# Side-chain swaps in a minibinder against a glutaredoxin domain

The starting design was a helical minibinder of 94 residues, set against a glutaredoxin domain-containing protein from the Terrabacteria group.

Target sequence: MRLLCEMGDAQAVLYGSDGERESNAMIELLNELGVKFEYRAVDRDPAATKEWEQLDGERLPMLRFGNHAIIRGFDRIKIQQLFGWVGC

Starting binder sequence: SEKELNFLKKVQKILFEKFGKTEKGGQLAAMYFNFFLMIVKNGYSADEMKELFDEEFEERVKNFDKEVYKLYKKTKKEALELMIKLLKEYEKLN

A model of the two together, with the target as the first chain:
Amino acid sequence: MRLLCEMGDAQAVLYGSDGERESNAMIELLNELGVKFEYRAVDRDPAATKEWEQLDGERLPMLRFGNHAIIRGFDRIKIQQLFGWVGC
Amino acid sequence: SEKELNFLKKVQKILFEKFGKTEKGGQLAAMYFNFFLMIVKNGYSADEMKELFDEEFEERVKNFDKEVYKLYKKTKKEALELMIKLLKEYEKLN
Repeated sequence: MRLLCEMGDAQAVLYGSDGERESNAMIELLNELGVKFEYRAVDRDPAATKEWEQLDGERLPMLRFGNHAIIRGFDRIKIQQLFGWVGC
Repeated sequence: SEKELNFLKKVQKILFEKFGKTEKGGQLAAMYFNFFLMIVKNGYSADEMKELFDEEFEERVKNFDKEVYKLYKKTKKEALELMIKLLKEYEKLN
């Protein structure tokens, strides 16, 4: 159990905006599922804005894990299907 | 625990290198890796992994995303064979 939670920790980056409803909902969902992530504020951090734009960011939130796995926008069911196997 | 963590990081790297070269492929690689983690968490055998892959995992991918499911259908035989091999290696650590 602890091992699996630690594995989830190292790999997720969430791009969002403070106060934006779907970004906050994604944070809550990832916490509920036990997925650890690094939050990057696209509205406050120029580096985060640049990263998000370079990954063709059109919407927030955007979840990235690994080099290529990107989920765009908030989709509760899709996130649950992706992470629901390994919960904490 | 540290040996198991390093092996699981290796598994993740292998699955993403093989299946995760595109955005949709990356989503599929993550699903394969999360399936592998579920198998090791629960101590399932290779035979049980096969059953769960064919019955439960396939349905989960089908309901996840149409394009990911297309990639799954093309890659599922190779992915299952690889994960069974990796599971047997993982079992030798214990």

The binder's first helix lay against target Leu3, Met7 and Phe65. Its second ran from target Ile70 and Arg72 to Trp85 and Val86, and its third covered target Lys78, Gln81, Leu82 and Trp85.

All structures, and every verdict on binding, came from calculation rather than measurement. Each design was made from and compared with the template, the best design so far, and its swaps carried forward only if it became the new template.

## Methionine in place of Glu4, leucine in place of Phe64

Binder Glu4 had no lasting target contact, while Phe64 rested on target Lys78, Gln81 and Leu82. Predicted binding was about the same. The smaller leucine lost Gln81, but binder Gln27 gained a hydrogen bond to target Lys78 and binder Met31 met target Leu82, perhaps compensating.

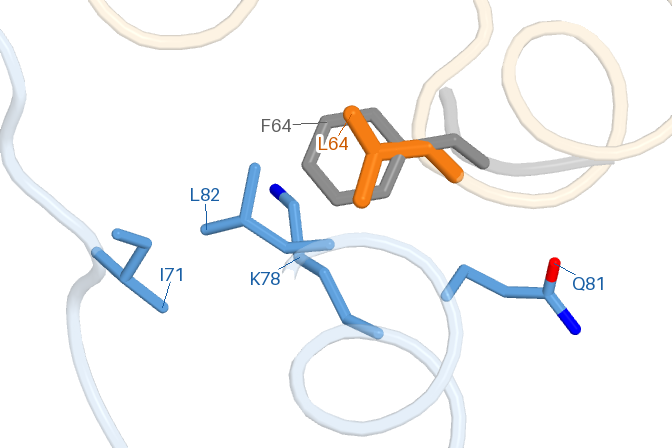
Leucine (orange) in place of binder Phe64 (gray), with target Ile71, Lys78, Gln81 and Leu82 (blue). In every panel, a dashed line is a polar contact in that particular model; the text counts only contacts that most of the models share.

## Serine in place of Asn34, leucine in place of Phe57

Binder Asn34 hydrogen-bonded to the backbone of target Leu82, and Phe57 had no regular partner. The calculation rated this design level with the template. Serine's hydroxyl kept the bond, which may explain the tolerance, and leucine reached target Trp85.

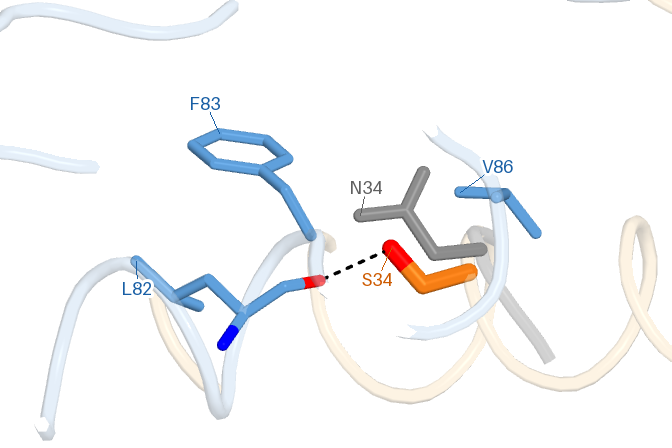
Serine in place of Asn34, with target Leu82, Phe83 and Val86.

## Arginine in place of both Gln12 and Phe64

Binder Gln12 only grazed target Met7, whereas Phe64 lay on target Lys78, Gln81 and Leu82. The design was inferior by the score and could not be placed reliably. A positive charge near target Lys78 may have been repelled, though neither swap was tested alone.

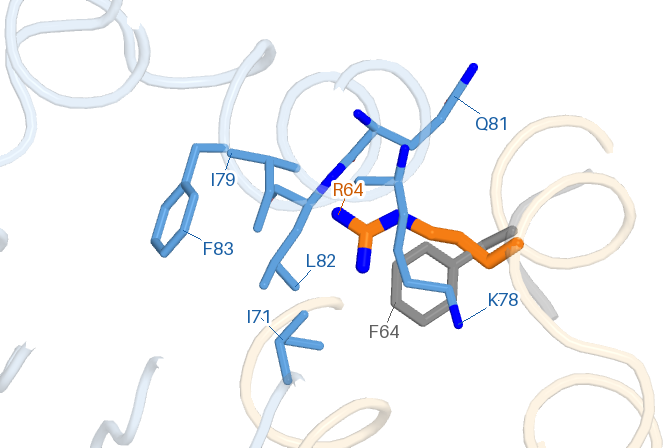
Arginine in place of Phe64, overlaid on the template's pose, with target Lys78, Gln81 and Leu82.

## Isoleucine in place of Phe16, tryptophan in place of Phe64

Binder Phe16 touched target Phe65, and binder Phe64 occupied the patch around target Leu82. Predicted binding was weaker, and the arrangement of the complex was uncertain. Tryptophan may have been too bulky, or the branched isoleucine a poor fit.

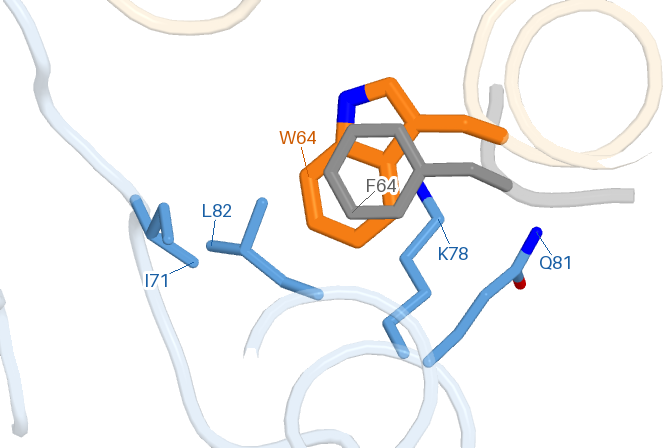
Tryptophan in place of Phe64, with target Ile71, Lys78, Gln81 and Leu82.

## Methionine in place of Glu4, tryptophan in place of Glu23

Binder Glu4 was unengaged, but Glu23 touched target Ile70 and formed a salt bridge with target Arg72. The calculation disfavored the pair and gave no dependable pose. Since methionine at position 4 had been tolerated earlier, losing the charge pair was the likelier cause.

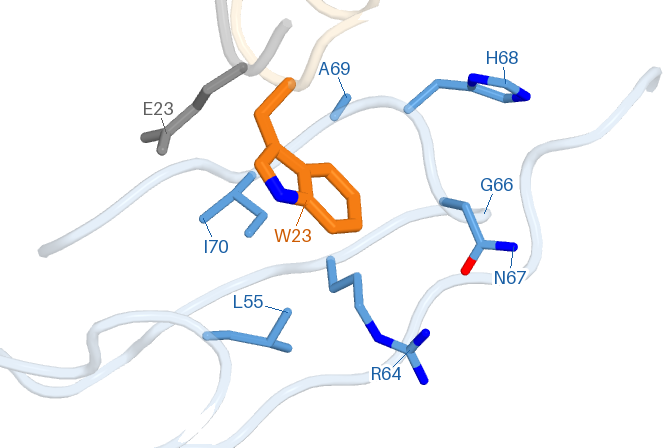
Tryptophan in place of Glu23, with target His68, Ala69 and Ile70.

## Proline in place of Gln12

Gln12, in the binder's first helix, brushed target Met7. Predicted binding hardly changed. Proline made no persistent contact, and its usual tendency to disrupt helices brought no evident penalty.

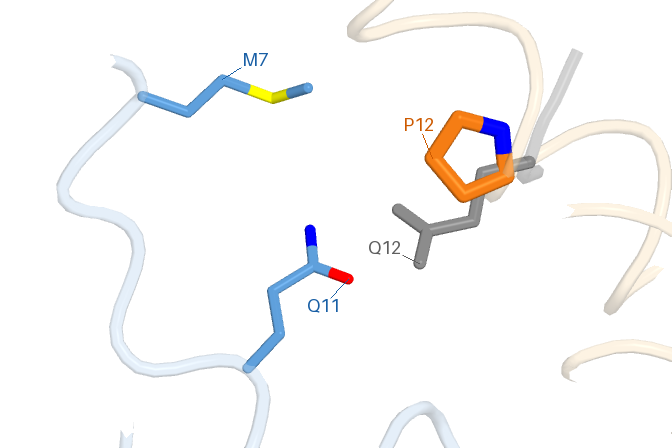
Proline in place of Gln12, with target Met7 and Gln11.

## Valine in place of Leu8, glutamate in place of Phe64

Binder Leu8 sat against target Leu3 and Met7, and binder Phe64 against target Lys78, Gln81 and Leu82. This was a poorer predicted binder, with no trustworthy placement. Burying a carboxylate may have cost more than the nearby lysine repaid, although the shorter valine could also have contributed.

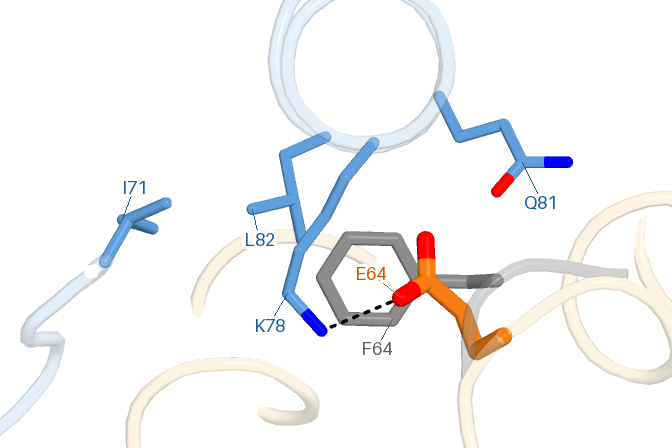
Glutamate in place of Phe64, with target Ile71, Lys78, Gln81 and Leu82.

## Leucine in place of Glu56

Glu56, in the binder's third helix, had no consistent target contact. The design was comparable by the score. Leucine reached target Trp85 and binder Phe16 met target Gly66, so extra contact did not guarantee a gain.

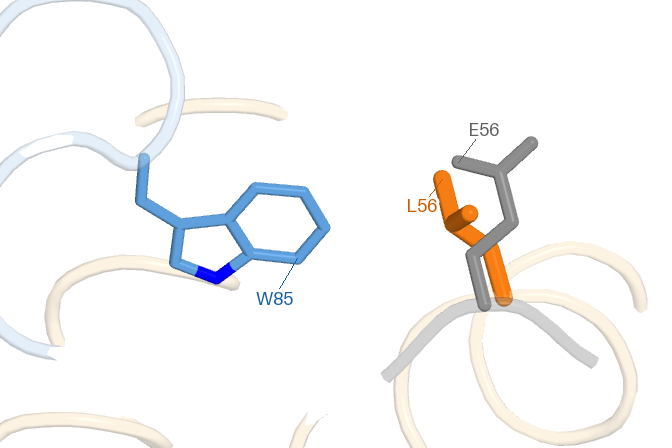
Leucine in place of Glu56, with target Trp85.

## Phenylalanine in place of Tyr90

Tyr90, in the binder's fourth helix, did not steadily engage the target. The calculation had no clear preference. Phenylalanine was equally uninvolved, suggesting the hydroxyl mattered little, though binder Lys41 lost touch with target Met1.

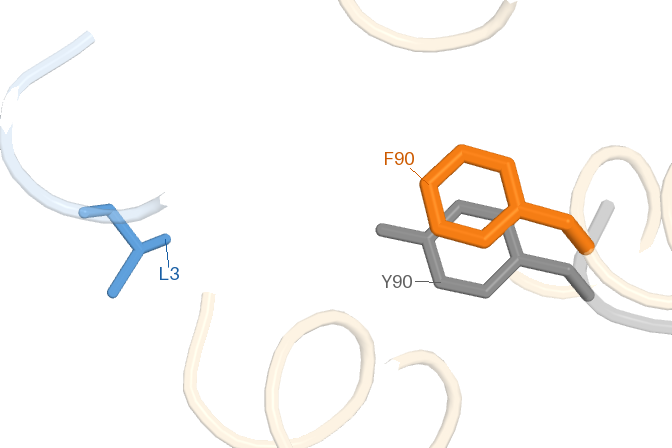
Phenylalanine in place of Tyr90, with target Leu3.

## Leucine in place of both Gly20 and Gln27

Gly20, in a binder loop, skimmed target His68, while binder Gln27 hydrogen-bonded to the backbone of target Ile70 and touched Ile71. Predicted binding stayed similar. Binder Leu20 settled on target His68 and binder Leu27 on target Ala69 and Ile71, so nonpolar packing perhaps offset the lost bond.

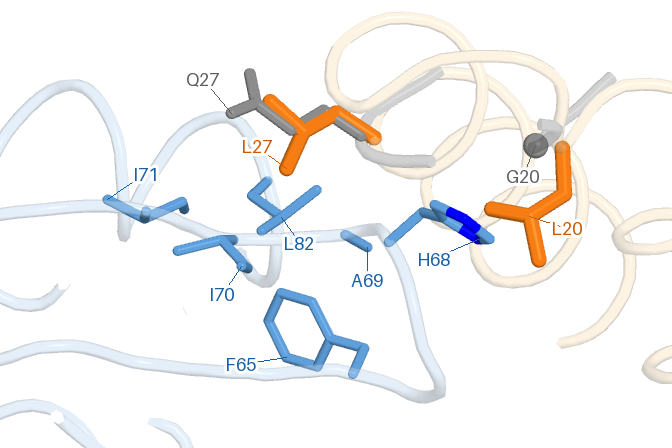
Leucine in place of Gly20 and Gln27, with target His68, Ala69, Ile70 and Ile71.

## Methionine in place of Lys9, lysine in place of Phe64

Binder Lys9 leaned on target Met7, and binder Phe64 on target Lys78, Gln81 and Leu82. The design was disfavored by the calculation, and its pose was unresolved. Charge at position 64 again looked a plausible cause, although the swap at position 9 could not be excluded.

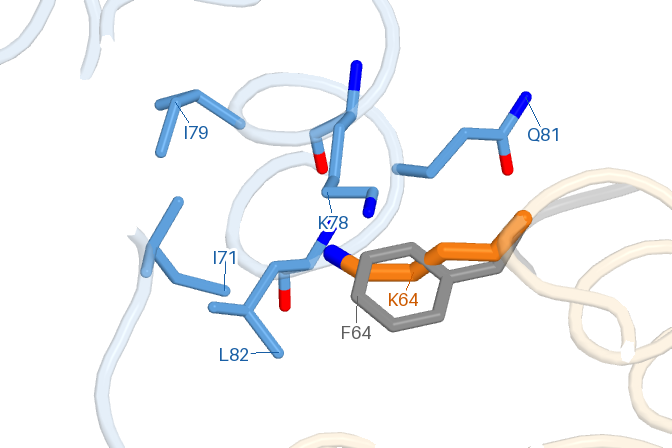
Lysine in place of Phe64, overlaid on the template's pose, with target Lys78, Gln81 and Leu82.

## Glutamate in place of Phe16, valine in place of Arg60

Binder Phe16 contacted target Phe65, and binder Arg60 lay against target Trp85. Predicted binding was far stronger, and this design became the template. Glutamate hydrogen-bonded to both the backbone and side chain of target Asn67 and nestled against that residue and His68. Valine touched target Gln81 and Trp85, while binder Asn34 now reached target Phe65. Anchoring the polar target loop plausibly helped, but the two swaps were not separated.

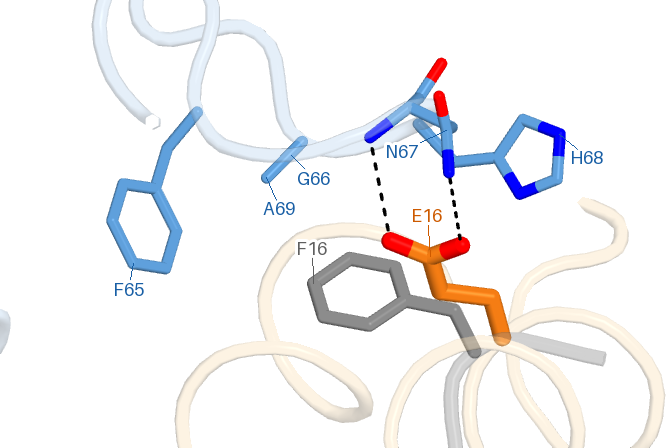
Glutamate in place of Phe16, with target Phe65, Asn67 and His68.

## Phenylalanine in place of both Leu8 and Glu23

In the new template, binder Leu8 touched target Leu3, and binder Glu23 paired with target Arg72. The result was a far poorer predicted binder that lacked a credible pose. An aromatic ring could not supply the salt bridge, a likely cost, and the larger residue at position 8 may have added crowding.

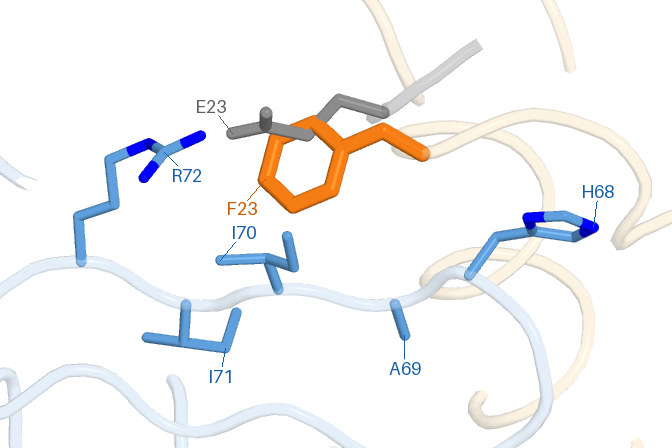
Phenylalanine in place of Glu23, with target Ile70 and Arg72.

## Methionine in place of Gln12, arginine in place of Val60

Binder Gln12 now hydrogen-bonded to target Gln11, and binder Val60 touched target Gln81 and Trp85. Superior by the score, this design became the template. Methionine, flexible and nonpolar, spanned target Gln11 and Phe65. The restored arginine lay on target Trp85 and hydrogen-bonded to the backbone of target Gln80 and Gln81. Either could have supplied the gain, but valine was evidently not needed to stay ahead of the start.

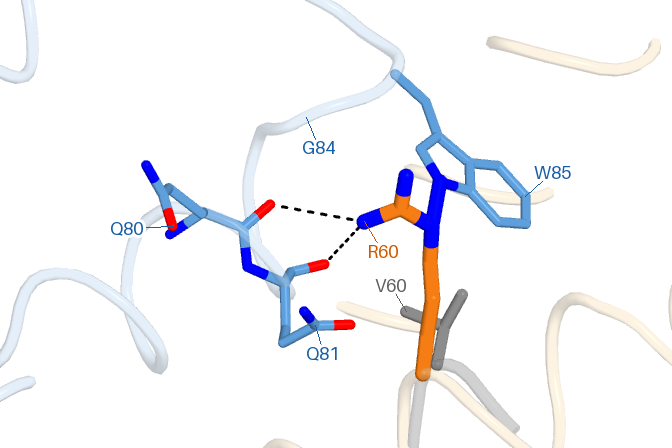
Arginine in place of Val60, with target Gln80, Gln81 and Trp85.

## Threonine in place of Asn34

Binder Asn34 touched target Phe65 and Val86 and bonded to the backbone of target Leu82. The calculation favored this single swap, which joined the template. Threonine kept those contacts and added target Phe83, probably because it offered a methyl group to the nonpolar surroundings alongside a hydrogen-bonding hydroxyl.

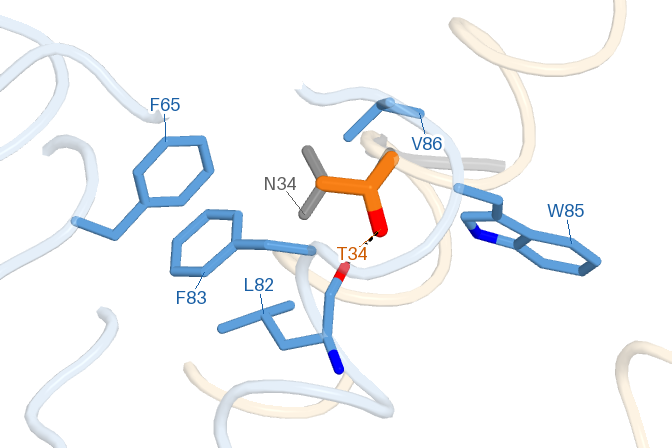
Threonine in place of Asn34, with target Phe65, Leu82, Phe83 and Val86.

## Leucine in place of Met12, isoleucine in place of Val40

Binder Met12 lay across target Gln11, Phe65 and Gly66, while binder Val40 scarcely reached target Leu3. Predicted binding was essentially unchanged. Leucine only grazed methionine's partners, whereas the longer isoleucine pressed against Leu3, possibly an even trade.

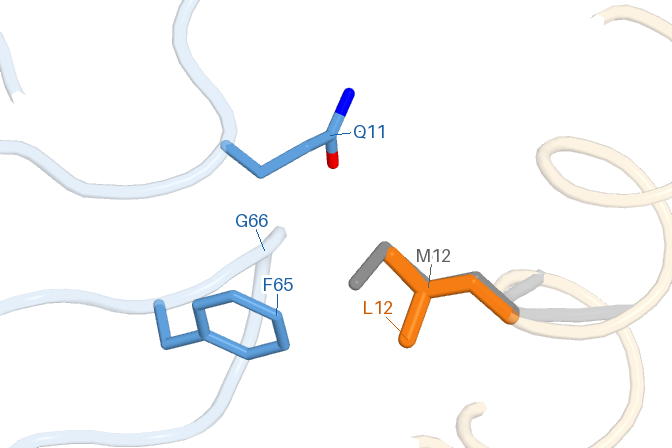
Leucine in place of Met12, with target Gln11, Phe65 and Gly66.

## Alanine in place of Leu8, phenylalanine in place of Tyr44

Binder Leu8 rested on target Leu3 and Met7, and Tyr44, in a binder loop, had no stable partner. The design roughly tied with the template by the score. Alanine kept only faint contact and phenylalanine stayed unengaged, but binder Leu5 met target Met7, perhaps filling in.

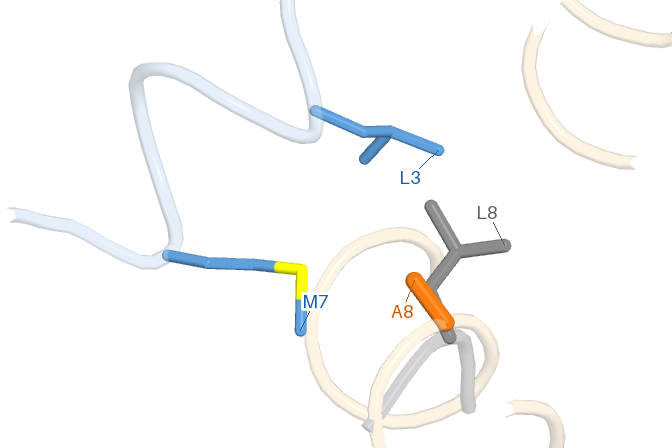
Alanine in place of Leu8, with target Leu3 and Met7.

## The resulting design and the target's preferences

The best design carried methionine in place of Gln12, glutamate in place of Phe16 and threonine in place of Asn34. It was a far better predicted binder than the start, with a confidently modelled interface.

Final binder sequence: SEKELNFLKKVMKILEEKFGKTEKGGQLAAMYFTFFLMIVKNGYSADEMKELFDEEFEERVKNFDKEVYKLYKKTKKEALELMIKLLKEYEKLN

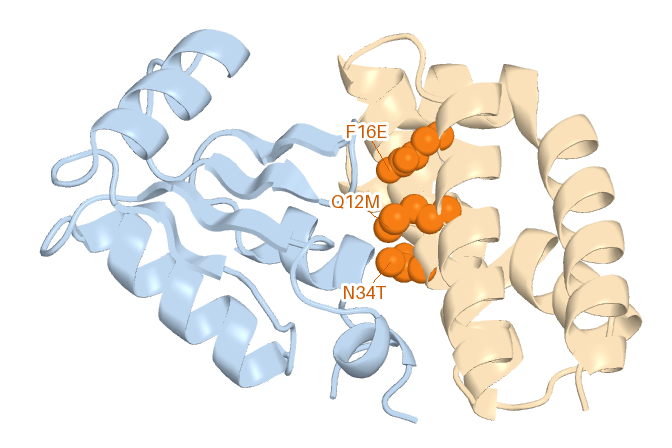
The whole final complex, with the target pale blue, the binder pale orange and side chains differing from the start as orange spheres.

The predictions favored a nonpolar binder face, including Phe33, Leu37 and Met38, over target Met7, Phe65, Trp85 and Val86, supported by well-placed polar groups. The clearest preference was for threonine at binder position 34, combining a backbone hydrogen bond with nonpolar packing. Paired swaps also supported glutamate at 16 facing target Asn67, methionine at 12 against target Phe65, and arginine at 60 reaching the target backbone at Gln80 and Gln81.

The predictions also favored keeping binder Glu23 opposite target Arg72, and a moderately sized hydrophobic residue, phenylalanine or leucine, at binder position 64. They argued against aromatic rings at 23 and against charge or tryptophan at 64, although each of those swaps was only ever tried alongside another.